Designing a minibinder against the archaeal sulfur reduction protein DsrE

A methionine on a helix of DsrE offers its flexible, greasy side chain to any partner that covers it. Around it lies a largely nonpolar patch with charged residues at the edges, and this is the site addressed here by a 91-residue minibinder.

Target sequence: MNQTDFYLLGEVMKNIAVIIRNSPFNTIKNSEGLRMSVGLTLKDDKVTVVFMDNGVWSATKLNPEVINAPDTEKQFSALKMLNCKIIADAQSLEERNISKTLDFITIKNREEISKLIAESDIVIPF

Starting binder sequence: DFDDEEDFYELDEDEEDEVAELFLALIKNPEAVEVLGYFIKNGLHRLAKKLIRIQMPDASDEQIERLFRRLLREFRRSGAFKDDSDFFGDN

Backbone model:
């Protein structure tokens, strides 16, 4: 099998959903998900970040020092400027009594998120 | 192989003005500068160039490269690279 053939076959644009369920207060997995999401934008793939469960705390205004994740604001800015959608699960927000989220984050219900996941070519959980 | 005649002429006035105008346009968006600094500090040079291209869709590849190299020099002069080795090392 020719390595050049692999490259040619792999150039199709993909829809990638990064699902972040871990809390930002346990920062290694949550911040790893954000970091991977930024890196995935290098190709022309469409990257969407979805916060669910305890991950939805990332959709709130948090002190970077408290969550031990100093690059979070820059990662959000990068995702916005690279035209990535950032979504928070409405049910997870309601379960946690979170009424105020960052203004660039889109709130979607579970049915909408399920459709997004089903339509994605690649789904990566964190 | 430094060539003093080329350096003596350096960039002509049109090239200098063009680079200066692109640089000024880039820094008018401080959020973009912050993200570019994050990319450069963490060795994400291809992402930095991709972001510059998005900010300046009409710029040539050479103009993007010049802007990137100027940003890299400015970060080096400011000492911003003192801690760049620990990117994704979770500091």
């Amino acid at each position: 099998m020719n390595q050049t053939d692999f490259y040619l076959l792999g150039e199709v644009m993909k829809n990638i959903a990064v699902i972040i369920r871990n809390s930002p207060f346990n920062t290694i997995k949550n911040s790893e998900g954000l970091r991977m999401s930024v890196g995935l934008t290098l190709k022309d793939d469409k990257v969407t970040v979805v916060f669910m469960d305890n991950g939805v705390w990332s959709a709130t205004k948090l002190n970077p020092e408290v969550i031990n994740a100093p690059d979070t604001e820059k990662q959000f800015s990068a995702l916005k400027m690279l035209n990535c959608k950032i979504i928070a699960d409405a049910q997870s927000l309601e379960e946690r009594n979170i009424s105020k989220t960052l203004d660039f984050i889109t709130i979607k219900n579970r049915e909408e998120i399920s459709k997004l996941i089903a339509e994605s070519d690649i789904v990566i959980p964190f | 192989d430094f060539d003093d005649e080329e350096d003596f002429y350096e960039l002509d006035e049109d090239e200098e003005d063009e680079v200066a105008e692109l640089f000024l346009a880039l820094i008018k968006n401080p959020e973009a500068v912050e993200v570019l600094g994050y990319f450069i500090k963490n060795g994400l040079h291809r992402l930095a160039k991709k972001l510059i291209r998005i900010q300046m869709p009409d710029a040539s590849d050479e103009q993007i490269e010049r802007l990137f190299r100027r940003l890299l020099r400015e970060f080096r002069r400011s000492g911003a690279f003192k801690d760049d080795s620990d990117f994704f090392g979770d500091n």

The methionine is the target's M81, and the binder approaches it with helices 3 and 4. All structures and all effects on binding described here are computational predictions, not experimental measurements. Each step edits the working design, the best binder up to that point, and is judged against it.

Step 1. Changing Y to D at position 38 and K to A at position 50 makes the design far less likely to bind, by the model. The binder's Y38, on helix 3, lies against the target's D71, K74 and Q75, hydrogen bonding to the last. Its K50, on helix 4, forms a salt bridge with the target's D44 and hydrogen bonds to the backbone of T41, L42 and K43. The variant cannot be placed reliably, but aspartate might repel D71, and alanine cannot replace lysine's charge or reach.

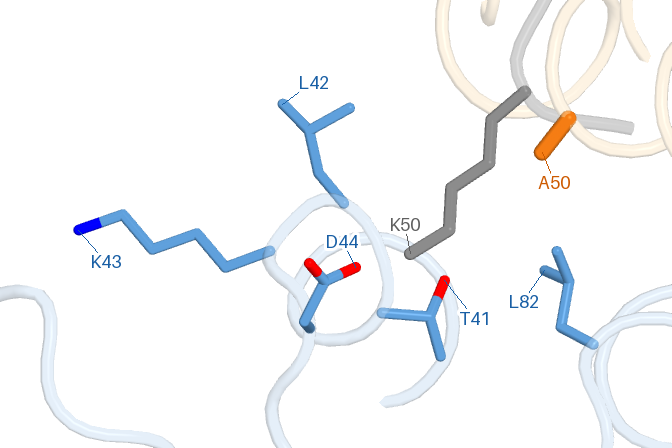
K to A at position 50, overlaid on the earlier pose near target T41, L42, K43 and D44, with the old side chain gray, the new one orange and target residues blue. Here and below, any dashes link polar atoms that lie close in one sampled model; a bond that most other predictions lack is treated as absent in the text.

Step 2. E to Q at position 31, with L to V at position 47, underperforms badly in silico. On helix 3, the binder's E31 rests against the target's M81, hydrogen bonds to S77 and pairs with K80. On helix 4, its L47 covers the target's V38 and L42. Glutamine gives up the charge and valine shortens the nonpolar reach. Either could matter, though the variant's pose is too uncertain to say.

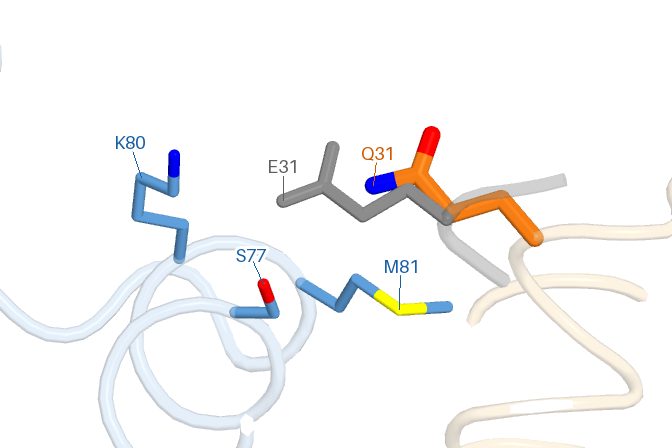
E to Q at position 31, with target S77, K80 and M81.

Step 3. The pairing of E to A at position 34 and L to F at position 47 is predicted to be harmful. The binder's E34, on helix 3, only grazes the target's K74, although its charge suits that neighbor. A rigid ring at 47 may fit the target's V38 and L42 less well than leucine does. No dependable pose emerges to test either idea.

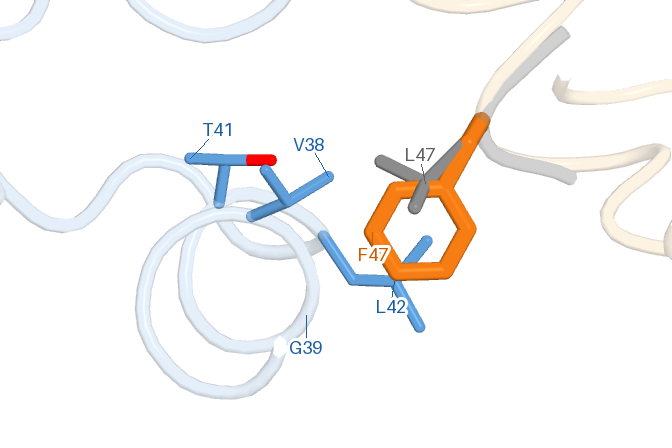
L to F at position 47, with target V38, G39, T41 and L42.

Step 4. With E to D at position 31 and A to E at position 32, the binder is predicted to bind much more weakly. Aspartate keeps the charge but may be too short to engage the target's S77 and K80 together. The binder's A32, also on helix 3, touches the target's M81, an unpromising partner for glutamate. These remain inferences, since the model finds no convincing placement.

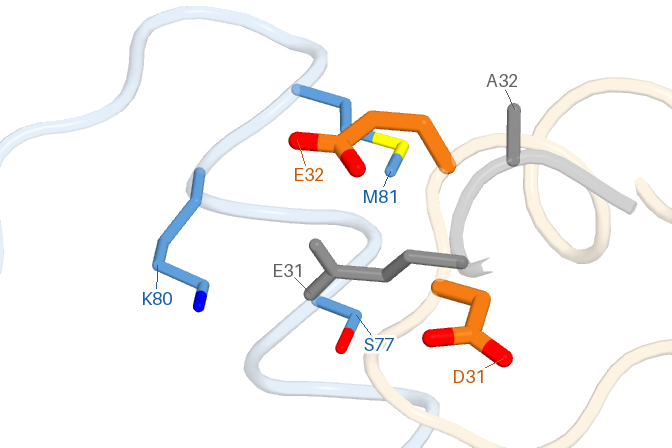
E to D at position 31 and A to E at position 32, overlaid on the earlier pose beside target S77, K80 and M81.

Step 5. A variant with A to F at position 32 and I to T at position 54 outperforms the working design in silico. Phenylalanine keeps alanine's contact with the target's M81 and offers more surface, and aromatic rings often sit well against methionine. On helix 4, isoleucine leans on the target's L82, whereas threonine only brushes M81 and L82. The binder's K50 gains contact with L82 but loses its hydrogen bonds to the backbone of T41 and L42. The ring is a plausible but unproven source of the gain, and both edits are kept.

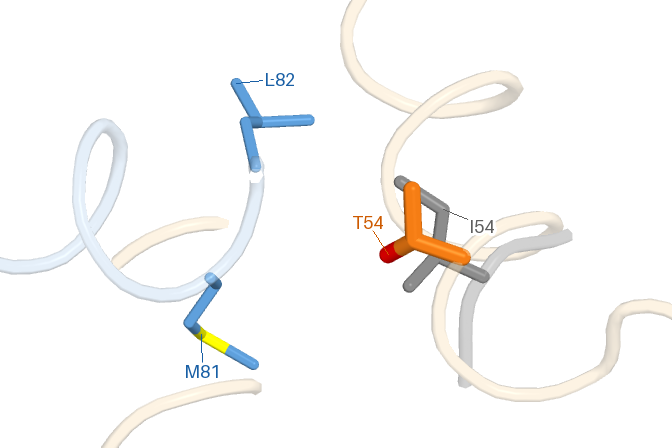
I to T at position 54, with target M81 and L82.

Step 6. Changing L to I at position 47 and L to I at position 51 is predicted to be helpful. Both sit on helix 4. Position 47, which in the working design now touches just the target's L42, regains V38, and position 51 adds the target's A78 to M81 and L82. Isoleucine branches closer to the backbone than leucine, so the same bulk may fit this patch better.

Elsewhere, the binder's E34 forms a salt bridge with the target's K74, T54 settles against L82, and V35 leaves S77. The binder's Y38 also leaves the target's Q75 and hydrogen bonds to D71 instead. Both isoleucines carry forward.

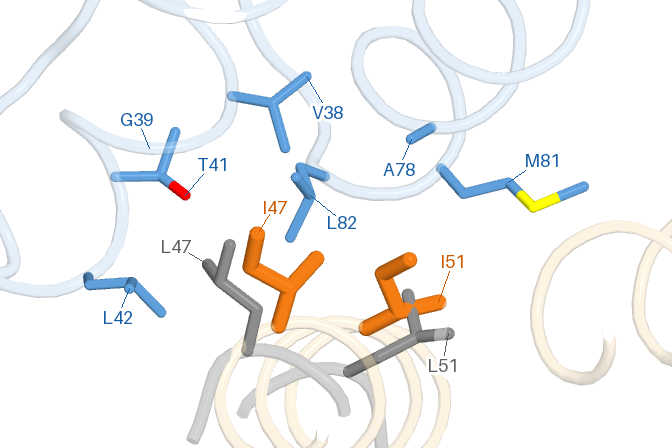
L to I at positions 47 and 51, with target V38, L42, A78, M81 and L82.

Step 7. Y to R at position 38, together with I to Y at position 47, leaves the design much less likely to bind, by the model. Arginine could pair with the target's D71, but it replaces a flat ring and brings positive charge near K74. Tyrosine puts bulk and a hydroxyl where isoleucine meets the target's nonpolar V38 and L42. The pose is unresolved, so neither explanation can be checked.

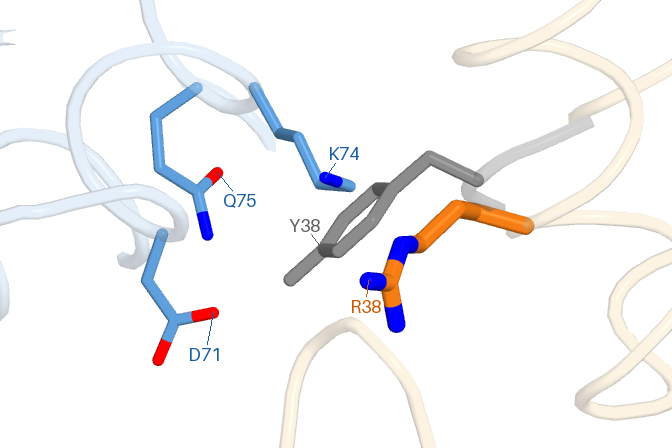
Y to R at position 38, with target D71, K74 and Q75.

Step 8. The edits I to F at position 51 and Q to M at position 55 are predicted to be very harmful. Phenylalanine may crowd the space that isoleucine fills among the target's A78, M81 and L82. Farther along helix 4, the binder's Q55 hydrogen bonds to the backbone of M81, a role that a methionine side chain cannot take over. The model gives no trustworthy arrangement for this variant.

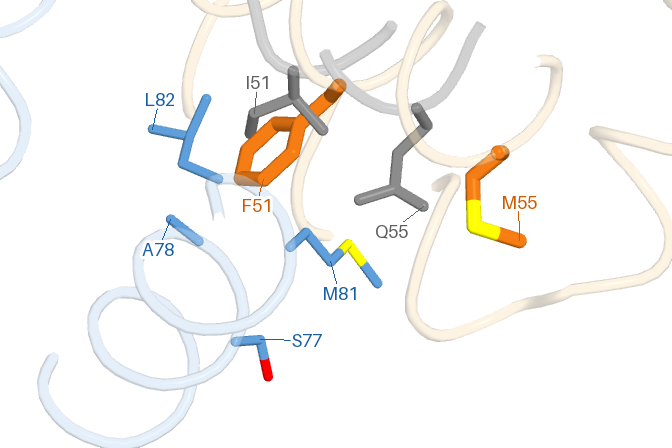
I to F at position 51 and Q to M at position 55, with target S77, A78, M81 and L82.

Step 9. Combining Y to W at position 38 with I to L at position 47 gives a design that underperforms by a wide margin in silico. Tryptophan touches the target's D71, K74 and Q75 but lacks tyrosine's hydrogen bond to D71. Leucine still meets the target's V38 and L42. The binder's V35 regains S77, while K50 loses L82 and I51 loses A78. The missing bond and looser packing along helix 4 may outweigh the larger ring's extra reach.

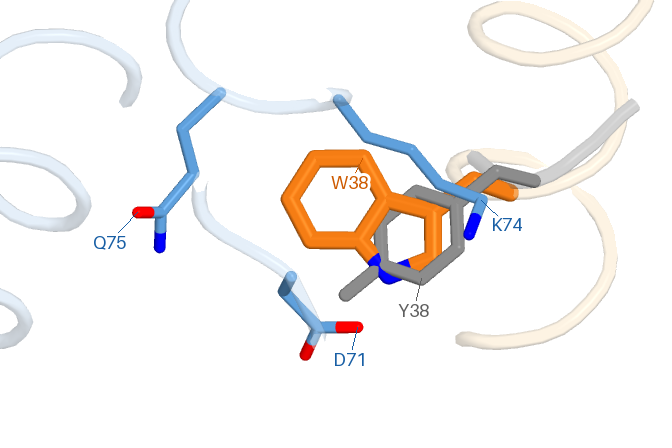
Y to W at position 38, with target D71, K74 and Q75.

Step 10. With V to A at position 33 and V to T at position 35, the binder is predicted to bind more tightly. Both lie on helix 3, but position 33 has no consistent contact with the target before or after. Threonine at 35 keeps valine's contacts with the target's A78 and M81 and adds S77, while the binder's E34 draws back from K74. A valine-shaped residue with a hydroxyl may suit this border between polar and nonpolar surface, though an indirect effect from position 33 is also possible. Both edits join the working design.

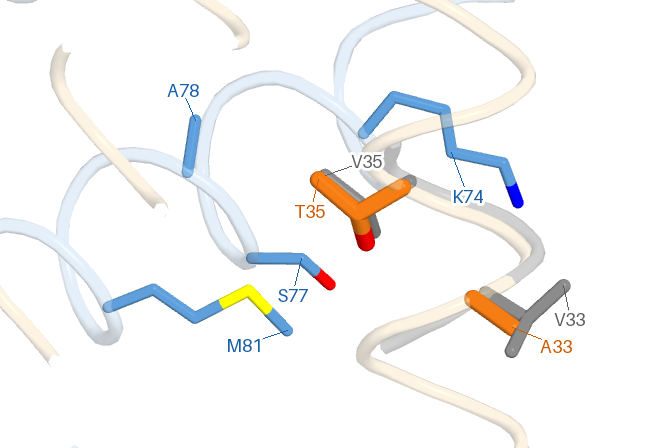
V to T at position 35 and V to A at position 33, with target K74, S77, A78 and M81.

Step 11. I to K at position 47 and I to V at position 51 together make binding far less likely, by the model. Lysine brings a charge to the target's greasy V38 and L42, and valine offers less bulk to A78, M81 and L82. Both could weaken the nonpolar center of the interface, although the variant has no settled pose to show it.

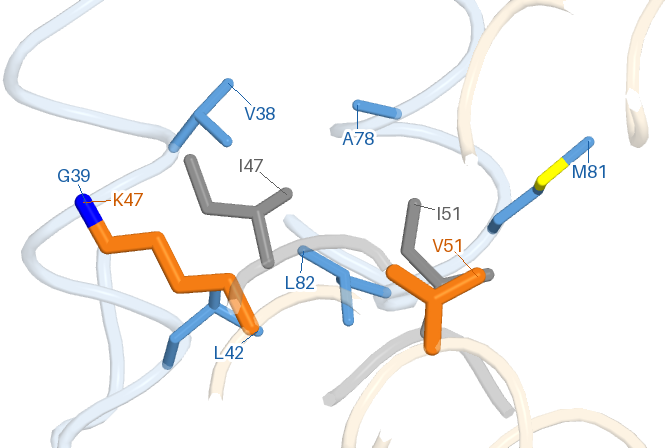
I to K at position 47 and I to V at position 51, with target V38, L42, A78, M81 and L82.

Step 12. A large predicted loss of binding follows Y to F at position 38 and I to F at position 47. The ring at 38 still lies against the target's D71 and K74, but without a hydroxyl it cannot hydrogen bond to D71. The ring at 47 keeps the target's V38 and L42 and also reaches G39. Touching more of the target is therefore no guarantee of improvement. The lost bond, an awkward fit at 47, or both may be responsible.

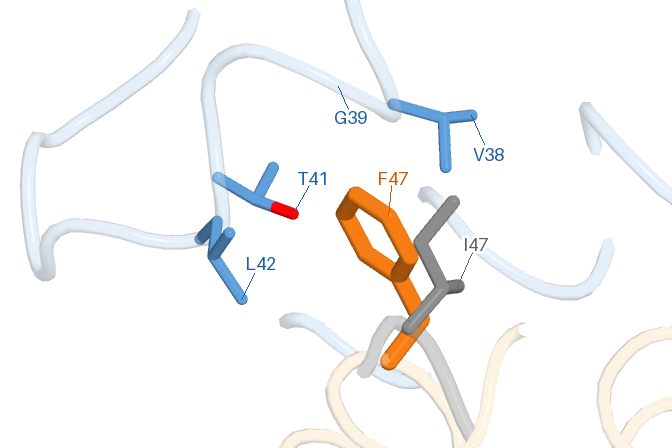
I to F at position 47, with target V38, G39, T41 and L42.

Step 13. The variant carrying T to L at position 35 and I to W at position 51 underperforms severely in silico. The working design's threonine and isoleucine both touch the target's A78 and M81, from neighboring helices. Enlarging both may overfill that space and hold the binder away, but the placement is too doubtful to confirm a clash.

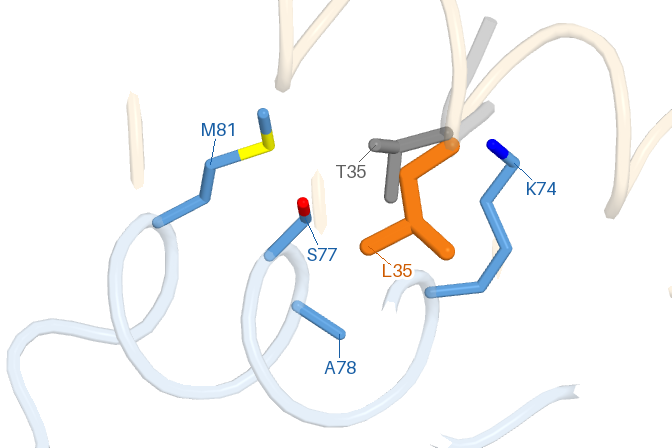
T to L at position 35, overlaid on the earlier pose near target K74, S77, A78 and M81.

Step 14. Introducing E to Y at position 31 and F to T at position 39 is predicted to do substantial harm. Tyrosine cannot reproduce glutamate's salt bridge with the target's K80. The binder's F39, on helix 3, spans the target's V38 and A78, and threonine would probably leave a gap there. Again, no reliable pose is available.

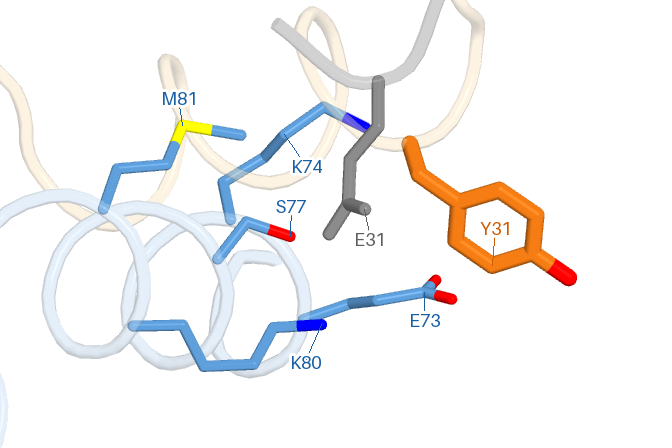
E to Y at position 31, overlaid on the earlier pose near target S77, K80 and M81.

Step 15. After F to M at position 32 and K to N at position 50, the design is predicted to bind more weakly. Methionine still touches the target's M81. Asparagine keeps lysine's contacts with the target's L42 and L82 and adds hydrogen bonding to T41, including its backbone, but the salt bridge with D44 is gone. The new bonding apparently does not make up for losing the charge, the ring at 32, or both.

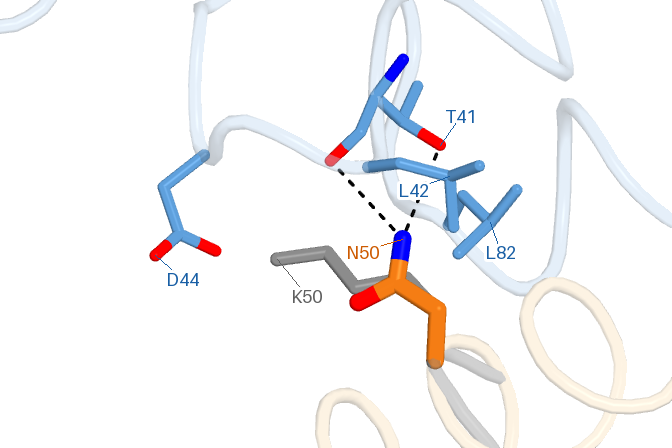
K to N at position 50, with target T41, L42, D44 and L82.

Step 16. Shortening I to V at position 47 and I to V at position 51 is predicted to be strongly harmful. Valine at 47 still reaches the target's V38 and L42, while valine at 51 keeps M81 and L82 but loses A78. Each edit removes a single carbon and preserves the branching, which suggests that the patch needs isoleucine's length at one or both positions.

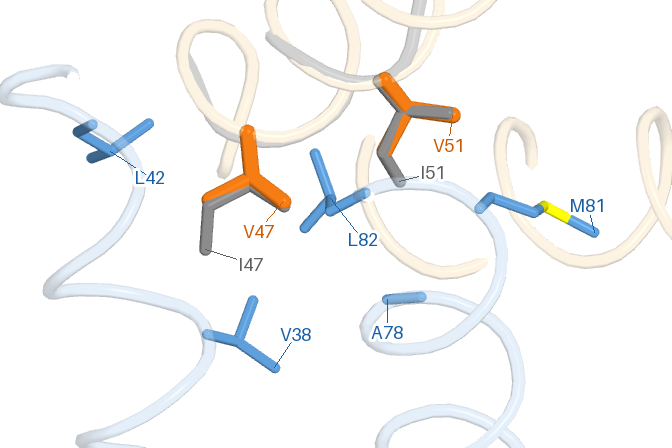
I to V at positions 47 and 51, with target V38, L42, A78, M81 and L82.

Step 17. E to G at position 34, with I to T at position 51, leaves the binder much less likely to bind, by the model. Position 34 has only a glancing contact with the target's K74 either way, though glycine may loosen helix 3. The smaller, more polar threonine at 51 retains the target's M81 but loses A78 and L82. As in steps 9 and 16, a poorer result accompanies the loss of A78 by this position, which suggests that the contact matters without proving it.

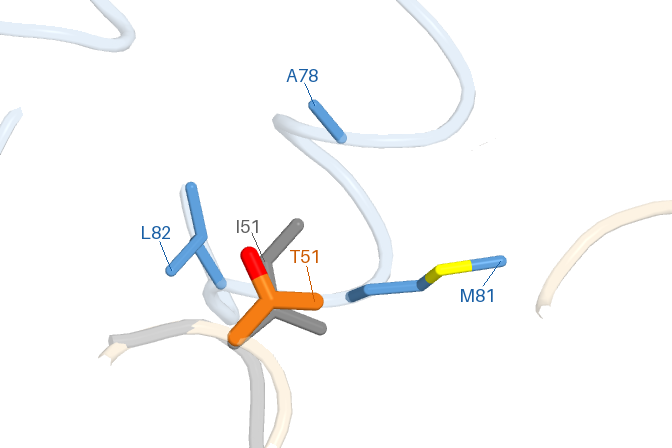
I to T at position 51, with target A78, M81 and L82.

The best design overall is the one reached in step 10, carrying F32, A33, T35, I47, I51 and T54. It far outperforms the starting binder in silico, and its interface is predicted with confidence.

Final binder sequence: DFDDEEDFYELDEDEEDEVAELFLALIKNPEFAETLGYFIKNGLHRIAKKIIRTQMPDASDEQIERLFRRLLREFRRSGAFKDDSDFFGDN

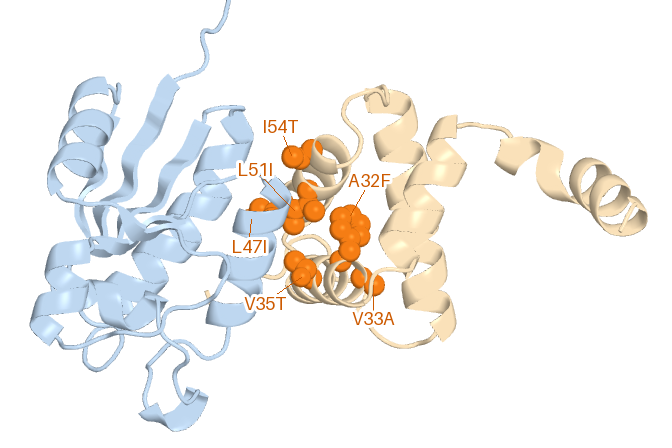
The final complex, with the target pale blue, the binder pale orange and side chains that differ from the start shown as orange spheres.

Because the edits come in pairs, the preferences at individual positions are inferred. At the center, the predictions favor closely fitted nonpolar side chains: isoleucine at binder position 47 against the target's V38 and L42, isoleucine at 51 against A78, M81 and L82, and phenylalanine at 39 across V38 and A78. They also favor surrounding the target's M81 with an aromatic ring at 32 and a compact threonine at 35. The binder's R46 and T54 complete the cover over the target's L42 and L82.

At the rim, the predictions favor specific polar partners: glutamate at binder position 31 for the target's S77 and K80, tyrosine at 38 for D71, lysine at 50 for D44, and glutamine at 55 for the backbone of M81. They argue against removing those charges or the tyrosine hydroxyl, putting charge on the nonpolar patch, enlarging position 35, or replacing either isoleucine with something shorter or aromatic.